Interface changes in a nanobody designed against an Armatimonadota response regulator

The target was a response regulator from an Armatimonadota bacterium.

Target sequence: MSVPCRVLLVDDEEDACVVLGDVLECYGCEVRTVCDPAEALRIGSSETFDLVVLDIRMPEIDGIEVLRRIRSRGHREIVMLTGFIDDDLEAKARHEGAAAVLHKPVDVDALLARIDALRQETGRQA

Starting nanobody, numbered sequentially: QVQLVESGGGLVQAGGSLRLSCAASGFTLSRSFYYWYRQAPGKEREWVAAILGFGPGSRYADSVKGRFTISRDNAKNTVYLQMNSLKPEDTAVYYCNVVRIGPDGDVEHYWGQGTQVTVSA

Backbone model:
């Protein structure tokens, strides 16, 4: 049975969140888009995703704190997004379990490549 | 200046076909994401279809799935909507919307003026 890649997409910039979600759905993913950090915590704590894409900087909630809170749910891969280069922030995110830190504007080709790799791993486990 | 010009609308009998075009100028299709929307009189604008400006990827609203096909020709900087098996319920003004993600990560939306599609019983 082929299972589509389930993606949780968290970004407080609502328009960017919706557009990137649409791009991933066009690619064949099942996408849950969340623009509210509190809802992201709830969803990321109660459901399991193949990929979580999580903005580091959000108003009133640190994205690395969200990562720390949801990482135990068993998500296969959590990737962080950032608006600027910060080696300390990237190291902190990786220490907390992020598979990668990507810079905005989002490199969609790189993100799709990660999705393809996740799909391939799922197929191998059949 | 970014401009979108829709064409190909008209009057057609139920069961017929039309092909809409959205010609874009002032940018290239790559790095863009395209939507078709439609709006019937007195109703909210509704999403119809979407296509990636790069790679193979498209989506359709449930109401048109299997009947409509969105496509693109990057050399002509044009997006198409092939509408088959048209129903009176498809009567609407059809709008092209292009979305670009700018260098700063800002999302830019551009709309055309629309093209009328009328499907008679």
């Amino acid at each position: 049975m082929s299972v589509p890649c389930r993606v949780l997409l968290v970004d407080d910039e609502e328009d960017a969140c919706v557009v990137l979600g649409d791009v991933l759905e066009c690619y064949g993913c099942e996408v849950r888009t969340v623009c509210d950090p509190a809802e992201a915590l709830r969803i990321g704590s109660s459901e399991t995703f193949d990929l979580v894409v999580l903005d580091i900087r959000m108003p009133e909630i640190d994205g690395i704190e969200v990562l720390r809170r949801i990482r135990s749910r068993g998500h296969r891969e959590i990737v962080m997004l950032t608006g600027f280069i910060d080696d300390d922030l990237e190291a902190k995110a990786r220490h907390e379990g992020a598979a990668a830190v990507l810079h905005k504007p989002v490199d969609v080709d790189a993100l799709l490549a990660r999705i393809d790799a996740l799909r391939q791993e799922t197929g191998r486990q059949a | 200046q970014v401009q979108l010009v829709e064409s190909g609308g008209g009057l057609v009998q139920a069961g017929g076909s039309l092909r809409l075009s959205c010609a874009a100028s002032g940018f290239t299709l790559s790095r863009s994401f395209y939507y078709w929307y439609r709006q019937a009189p007195g109703k909210e604008r509704e999403w119809v279809a979407a296509i990636l400006g790069f790679g193979p990827g498209s989506r359709y609203a449930d109401s048109v799935k299997g009947r409509f096909t969105i496509s693109r020709d990057n050399a002509k900087n044009t997006v198409y909507l092939q509408m088959n098996s048209l129903k009176p319920e498809d009567t609407a003004v059809y709008y092209c919307n292009v979305v670009r993600i700018g260098p700063d990560g800002d999302v830019e939306h551009y709309w055309g003026q629309g093209t009328q599609v009328t499907v008679s019983a």

The structures and binding effects described here, however plausible, were computed and not measured.

1. With L52F and V99Y, the nanobody underperformed the starting design in silico and was set aside. L52 in CDR2 had rested against target V23 and C26, and V99 in CDR3 against target V19. The variant had no reliable pose, possibly because one or both aromatic rings crowded this helical surface.

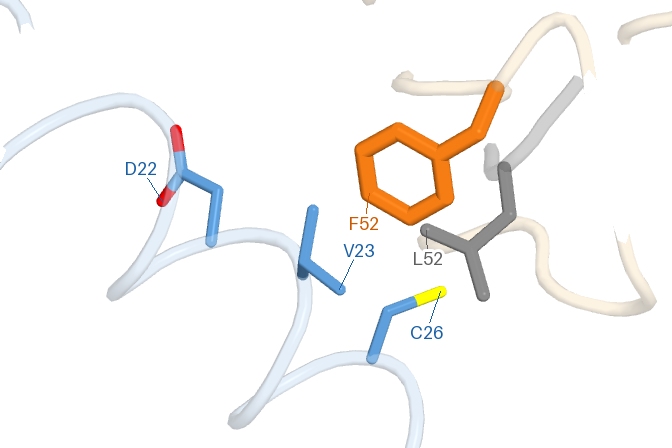
L52F beside target D22, V23 and C26, with the old side chain gray, the new one orange and the target's residues blue. Only one of the repeated predictions is pictured each time, with dashes for its possible hydrogen bonds; a bond that most other predictions lack is treated as absent in the text.

2. F54H and V107K were expected to reduce affinity and were dropped. F54 in CDR2 had lain on target V108 and L112, and V107 in CDR3 on target D15 and A16. No binding arrangement was clearly resolved, but making these packing residues more polar may have cost hydrophobic contact.

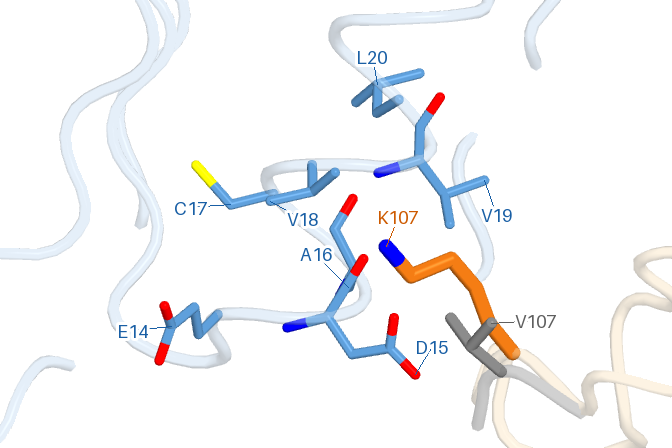
V107K laid onto the earlier pose, near target D15, A16 and V19.

3. The CDR3 changes P103F and H109K left the ranking about level and were not kept. Phenylalanine only grazed target P105, as proline had. H109 had hydrogen-bonded to target D15, which lysine merely brushed despite its complementary charge, suggesting that this bond was dispensable.

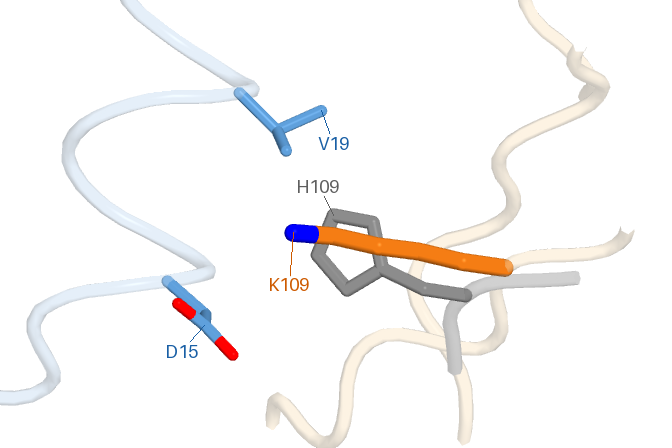
H109K near target D15 and V19.

4. Combining R59G and G102F gave a variant expected to be a weaker binder, and it was discarded. R59 in CDR2 had formed salt bridges with target D22 and E25 and leaned on E25 and C26, whereas G102 in CDR3 had hardly reached target P105. The new pose was uncertain, though losing the arginine's charge was a plausible cause.

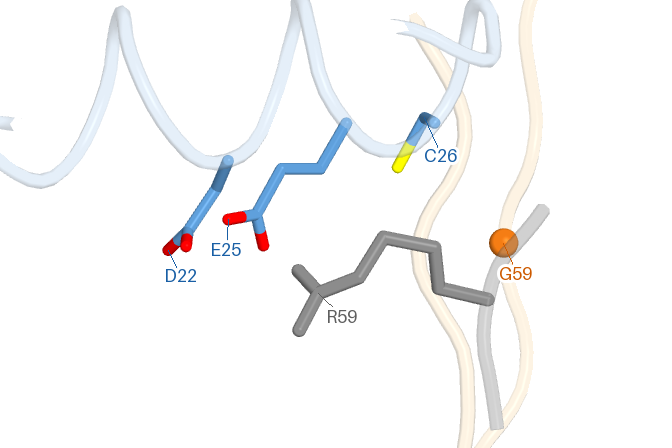
R59G near target D22, E25 and C26.

5. F33M with R59Y ranked lower, leaving the starting sequence as the working design. F33 in CDR1 had covered target D22, V23 and C26. Methionine lacks its flat ring, and tyrosine cannot form the salt bridges of R59. Either loss might explain why no dependable pose emerged.

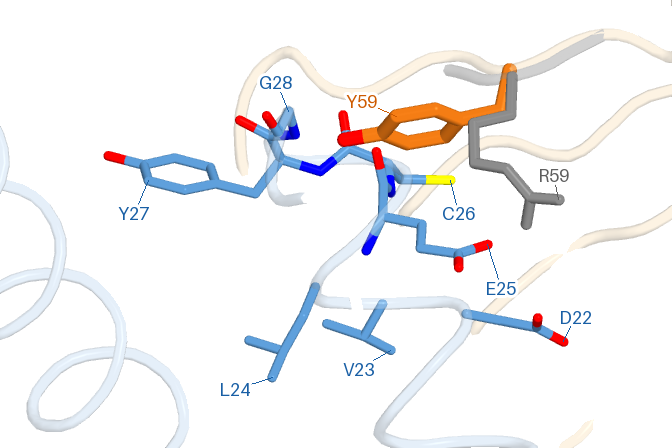
R59Y laid onto the earlier pose, near target D22, E25 and C26.

6. A variant carrying F33W and G57S underperformed in silico and was rejected. Its placement was unresolved. Tryptophan may have been too large for the site F33 occupied over target V23, or CDR2 may have needed the flexibility of G57, which had only skimmed target C26.

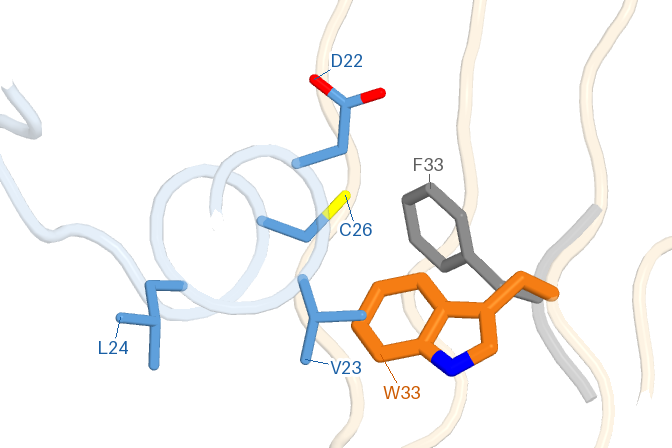
F33W laid onto the earlier pose, near target D22, V23 and C26.

7. F54M and G102E were expected to lower affinity and were not adopted. Methionine kept a hydrophobic side chain where F54 had met target V108 and L112, so hydrophobicity alone may not suffice there. Without a trustworthy pose, however, the glutamate introduced near target P105 was an equally possible cause.

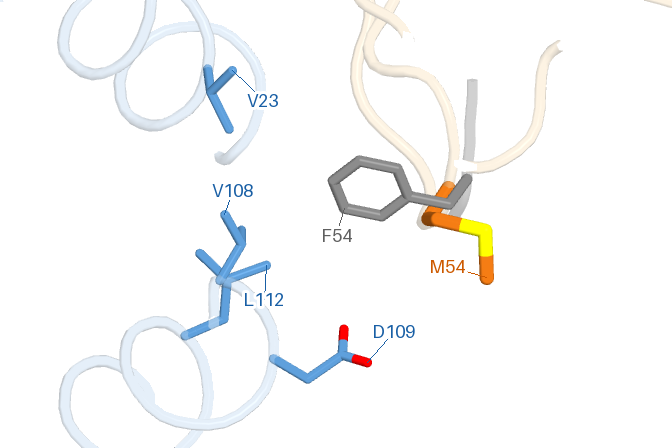
F54M laid onto the earlier pose, near target V108 and L112.

8. The CDR2 pair G57E and R59F ranked lower and was abandoned. It removed the positive charge facing target D22 and E25 and added a negative one close to target C26. The model offered no convincing pose, but the result was consistent with an acidic patch that favors a basic partner.

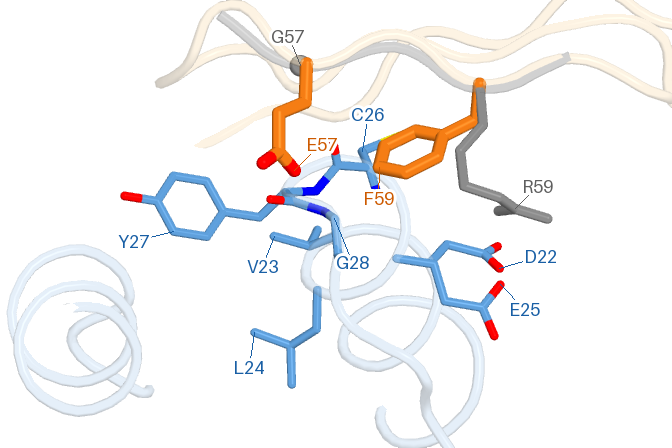
R59F and G57E laid onto the earlier pose, near target D22, E25 and C26.

9. Together, L52R, G57D and G102M produced a predicted weaker binder, so the working design stood. Arginine replaced the leucine lying on target V23 and C26, and two glycines at the margin of the interface acquired side chains. The pose was again uncertain. As in round 1, a larger residue may have fitted poorly at binder position 52.

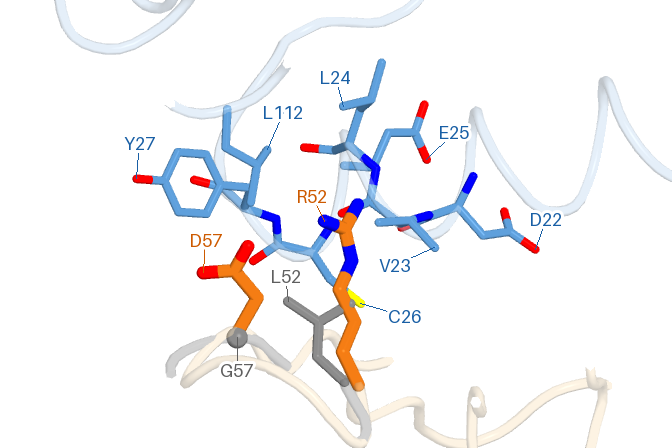
L52R and G57D laid onto the earlier pose, near target D22, V23 and C26.

10. S30D, S32L and V107Y outperformed the working design in silico, and all three were carried forward. In CDR1, S32 had made no lasting contact, whereas leucine reached target V23 and V108. Tyrosine at binder position 107 lay across target A16 and V19, where valine had met D15 and A16. Binder position 30 stayed out of contact. Broader hydrophobic coverage probably helped, although no change was tested alone.

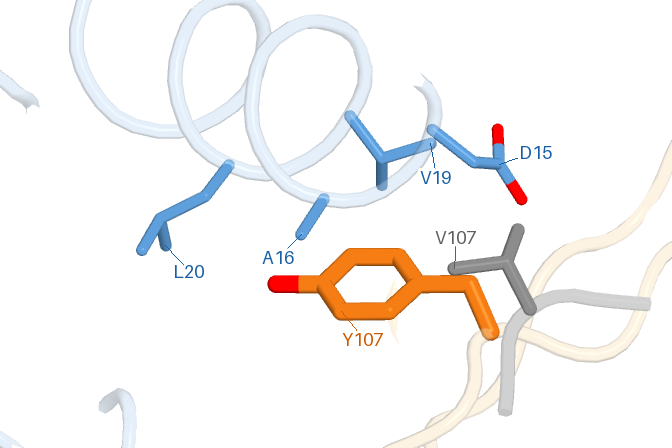
V107Y near target D15, A16, V19 and L20.

11. R31K and P103G were expected to enhance affinity and joined the working design. R31 in CDR1 had found no stable partner, but lysine formed a salt bridge with target D109. Since both residues are positive, side-chain geometry may have made the difference. G103 brushed target P105, which proline had not steadily touched in the preceding design, and may also have relaxed CDR3.

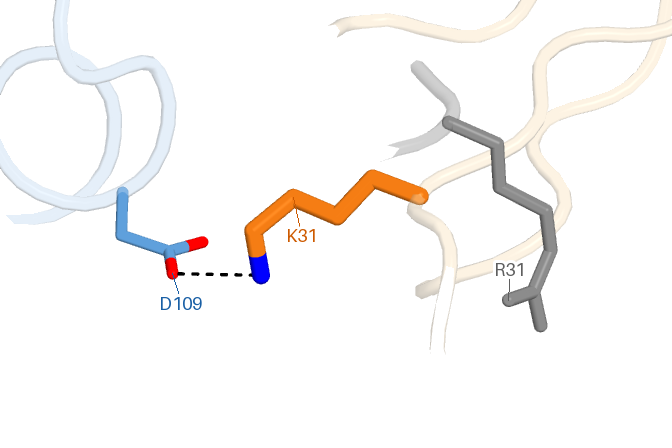
R31K beside target D109.

12. With I101L and D106P in CDR3, the nanobody ranked higher and became the working design. I101 had contacted target V108, and leucine, branching farther from the backbone, met both V108 and V23. Binder position 106 made no steady contact before or after, though proline may have stiffened the loop. The gain came although binder R59 lost its salt bridge with target D22 in this model.

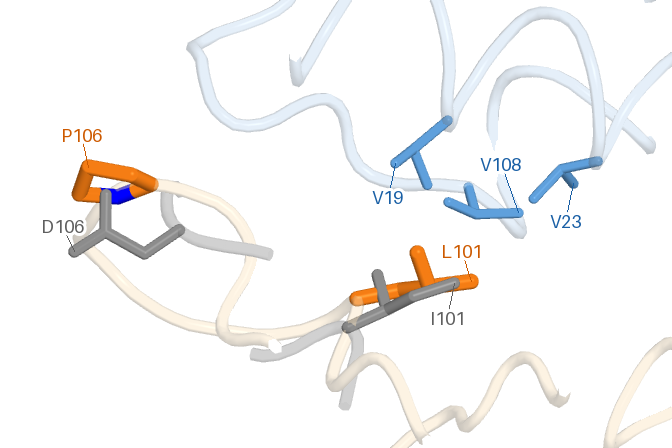
I101L and D106P, with target V19, V23 and V108.

13. L29S and G55V yielded a variant expected to be a stronger binder, and both were retained. G55 in CDR2 had lacked a consistent contact, while valine settled against the ring of target Y27, plausibly extending the hydrophobic interface. Neither leucine nor serine at position 29 in CDR1 engaged the target, so the contacts did not explain any contribution from that change.

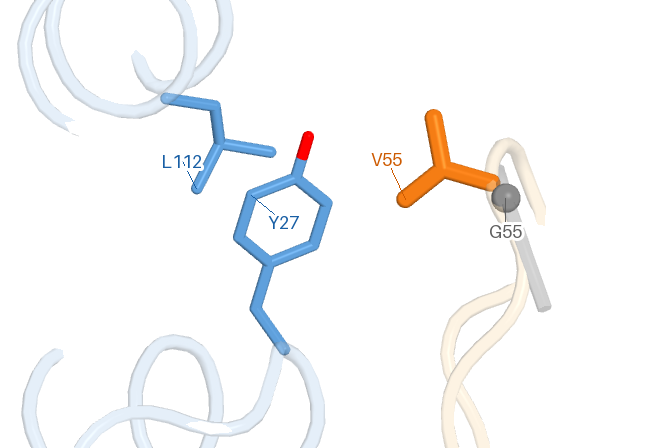
G55V near target Y27 and L112.

14. F33L, P56D and S58T performed about as well as the working design in silico and were not taken up. Leucine only skimmed target V19, D22, V23 and C26, the last three of which F33 had packed against. In CDR2, D56 kept proline's faint contact with target Y27 but not with C26, and T58 grazed C26 as serine had. Binder F54 and V99 gained packing on target L112 and V19, respectively, perhaps compensating.

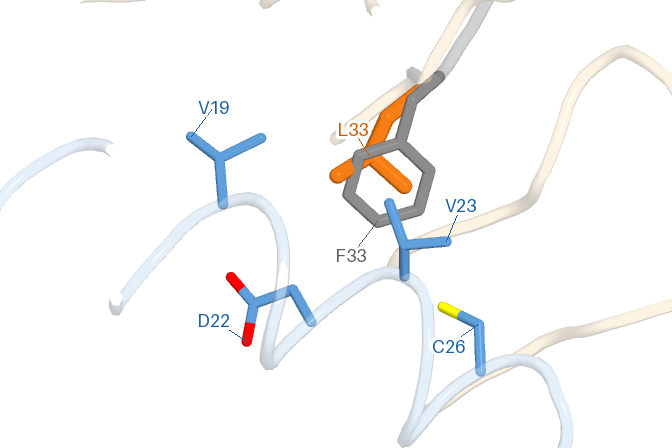
F33L near target V19, D22, V23 and C26.

15. P56D and S58T, this time with R100D, left predicted affinity essentially unchanged and were not kept. The two CDR2 residues again made only glancing contacts with target Y27 and C26. Position 100 in CDR3 had no steady partner with either charge, which may explain why the reversal was tolerated. Binder H109 stopped packing against target D15.

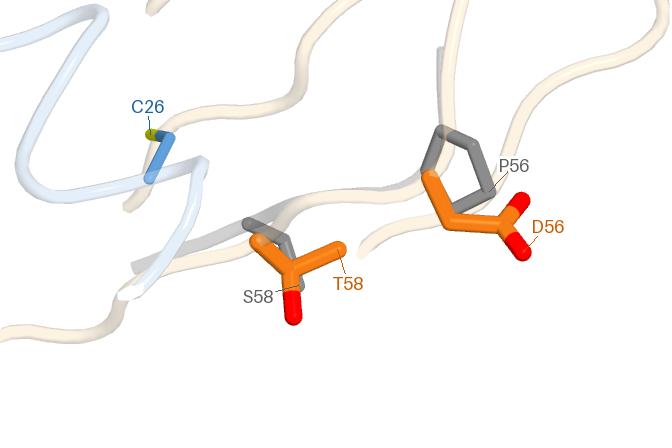
P56D and S58T near target C26.

16. S58T with E108T ranked about the same, and the working design was left as it was. Threonine, like serine, scarcely reached target C26, and binder position 108 in CDR3 remained out of contact. Binder H109 again lost its packing on target D15, with no evident net cost.

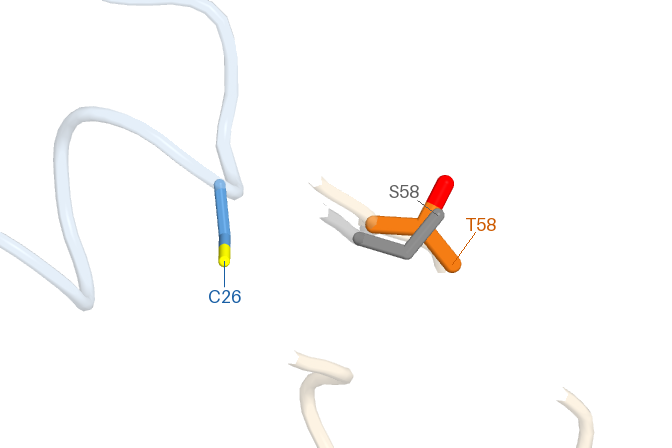
S58T near target C26.

The best design was that of round 13, which carried L29S, S30D, R31K, S32L, G55V, I101L, P103G, D106P and V107Y. It ranked far above the start and had a confidently predicted interface. In its final model, binder R59 formed salt bridges with both target D22 and E25, while binder L32 was not among the main contacts.

Final sequence: QVQLVESGGGLVQAGGSLRLSCAASGFTSDKLFYYWYRQAPGKEREWVAAILGFVPGSRYADSVKGRFTISRDNAKNTVYLQMNSLKPEDTAVYYCNVVRLGGDGPYEHYWGQGTQVTVSA

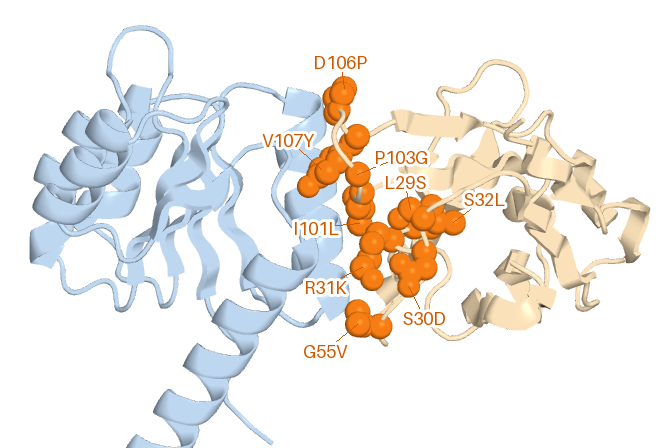
The final complex, with the target pale blue, the nanobody pale orange and the side chains that differ from the start as orange spheres.

The predictions favored hydrophobic coverage of the target's helical surface. Binder F33 and L52 lay over target V23 and C26, and L52 and V55 met target Y27. Binder F54 sat on target V108, L101 spanned target V23 and V108, and Y107 covered target A16 and V19. This suggested aromatic side chains at binder positions 33, 54 and 107, although leucine was tolerated at 33, and aliphatic ones at 52, 55 and 101.

Around this core, the models favored basic or hydrogen-bonding partners for the target's acids: binder R59 for D22 and E25, K31 for D109, Y35 for D22 and, less critically, H109 for D15. Binder positions 56, 58, 100 and 108 appeared permissive. The predictions argued against removing R59, enlarging L52, replacing F54, placing methionine or tryptophan at 33, or adding side chains at G57 and G102. Each of those changes was tested only alongside others, so these cautions remained inferences.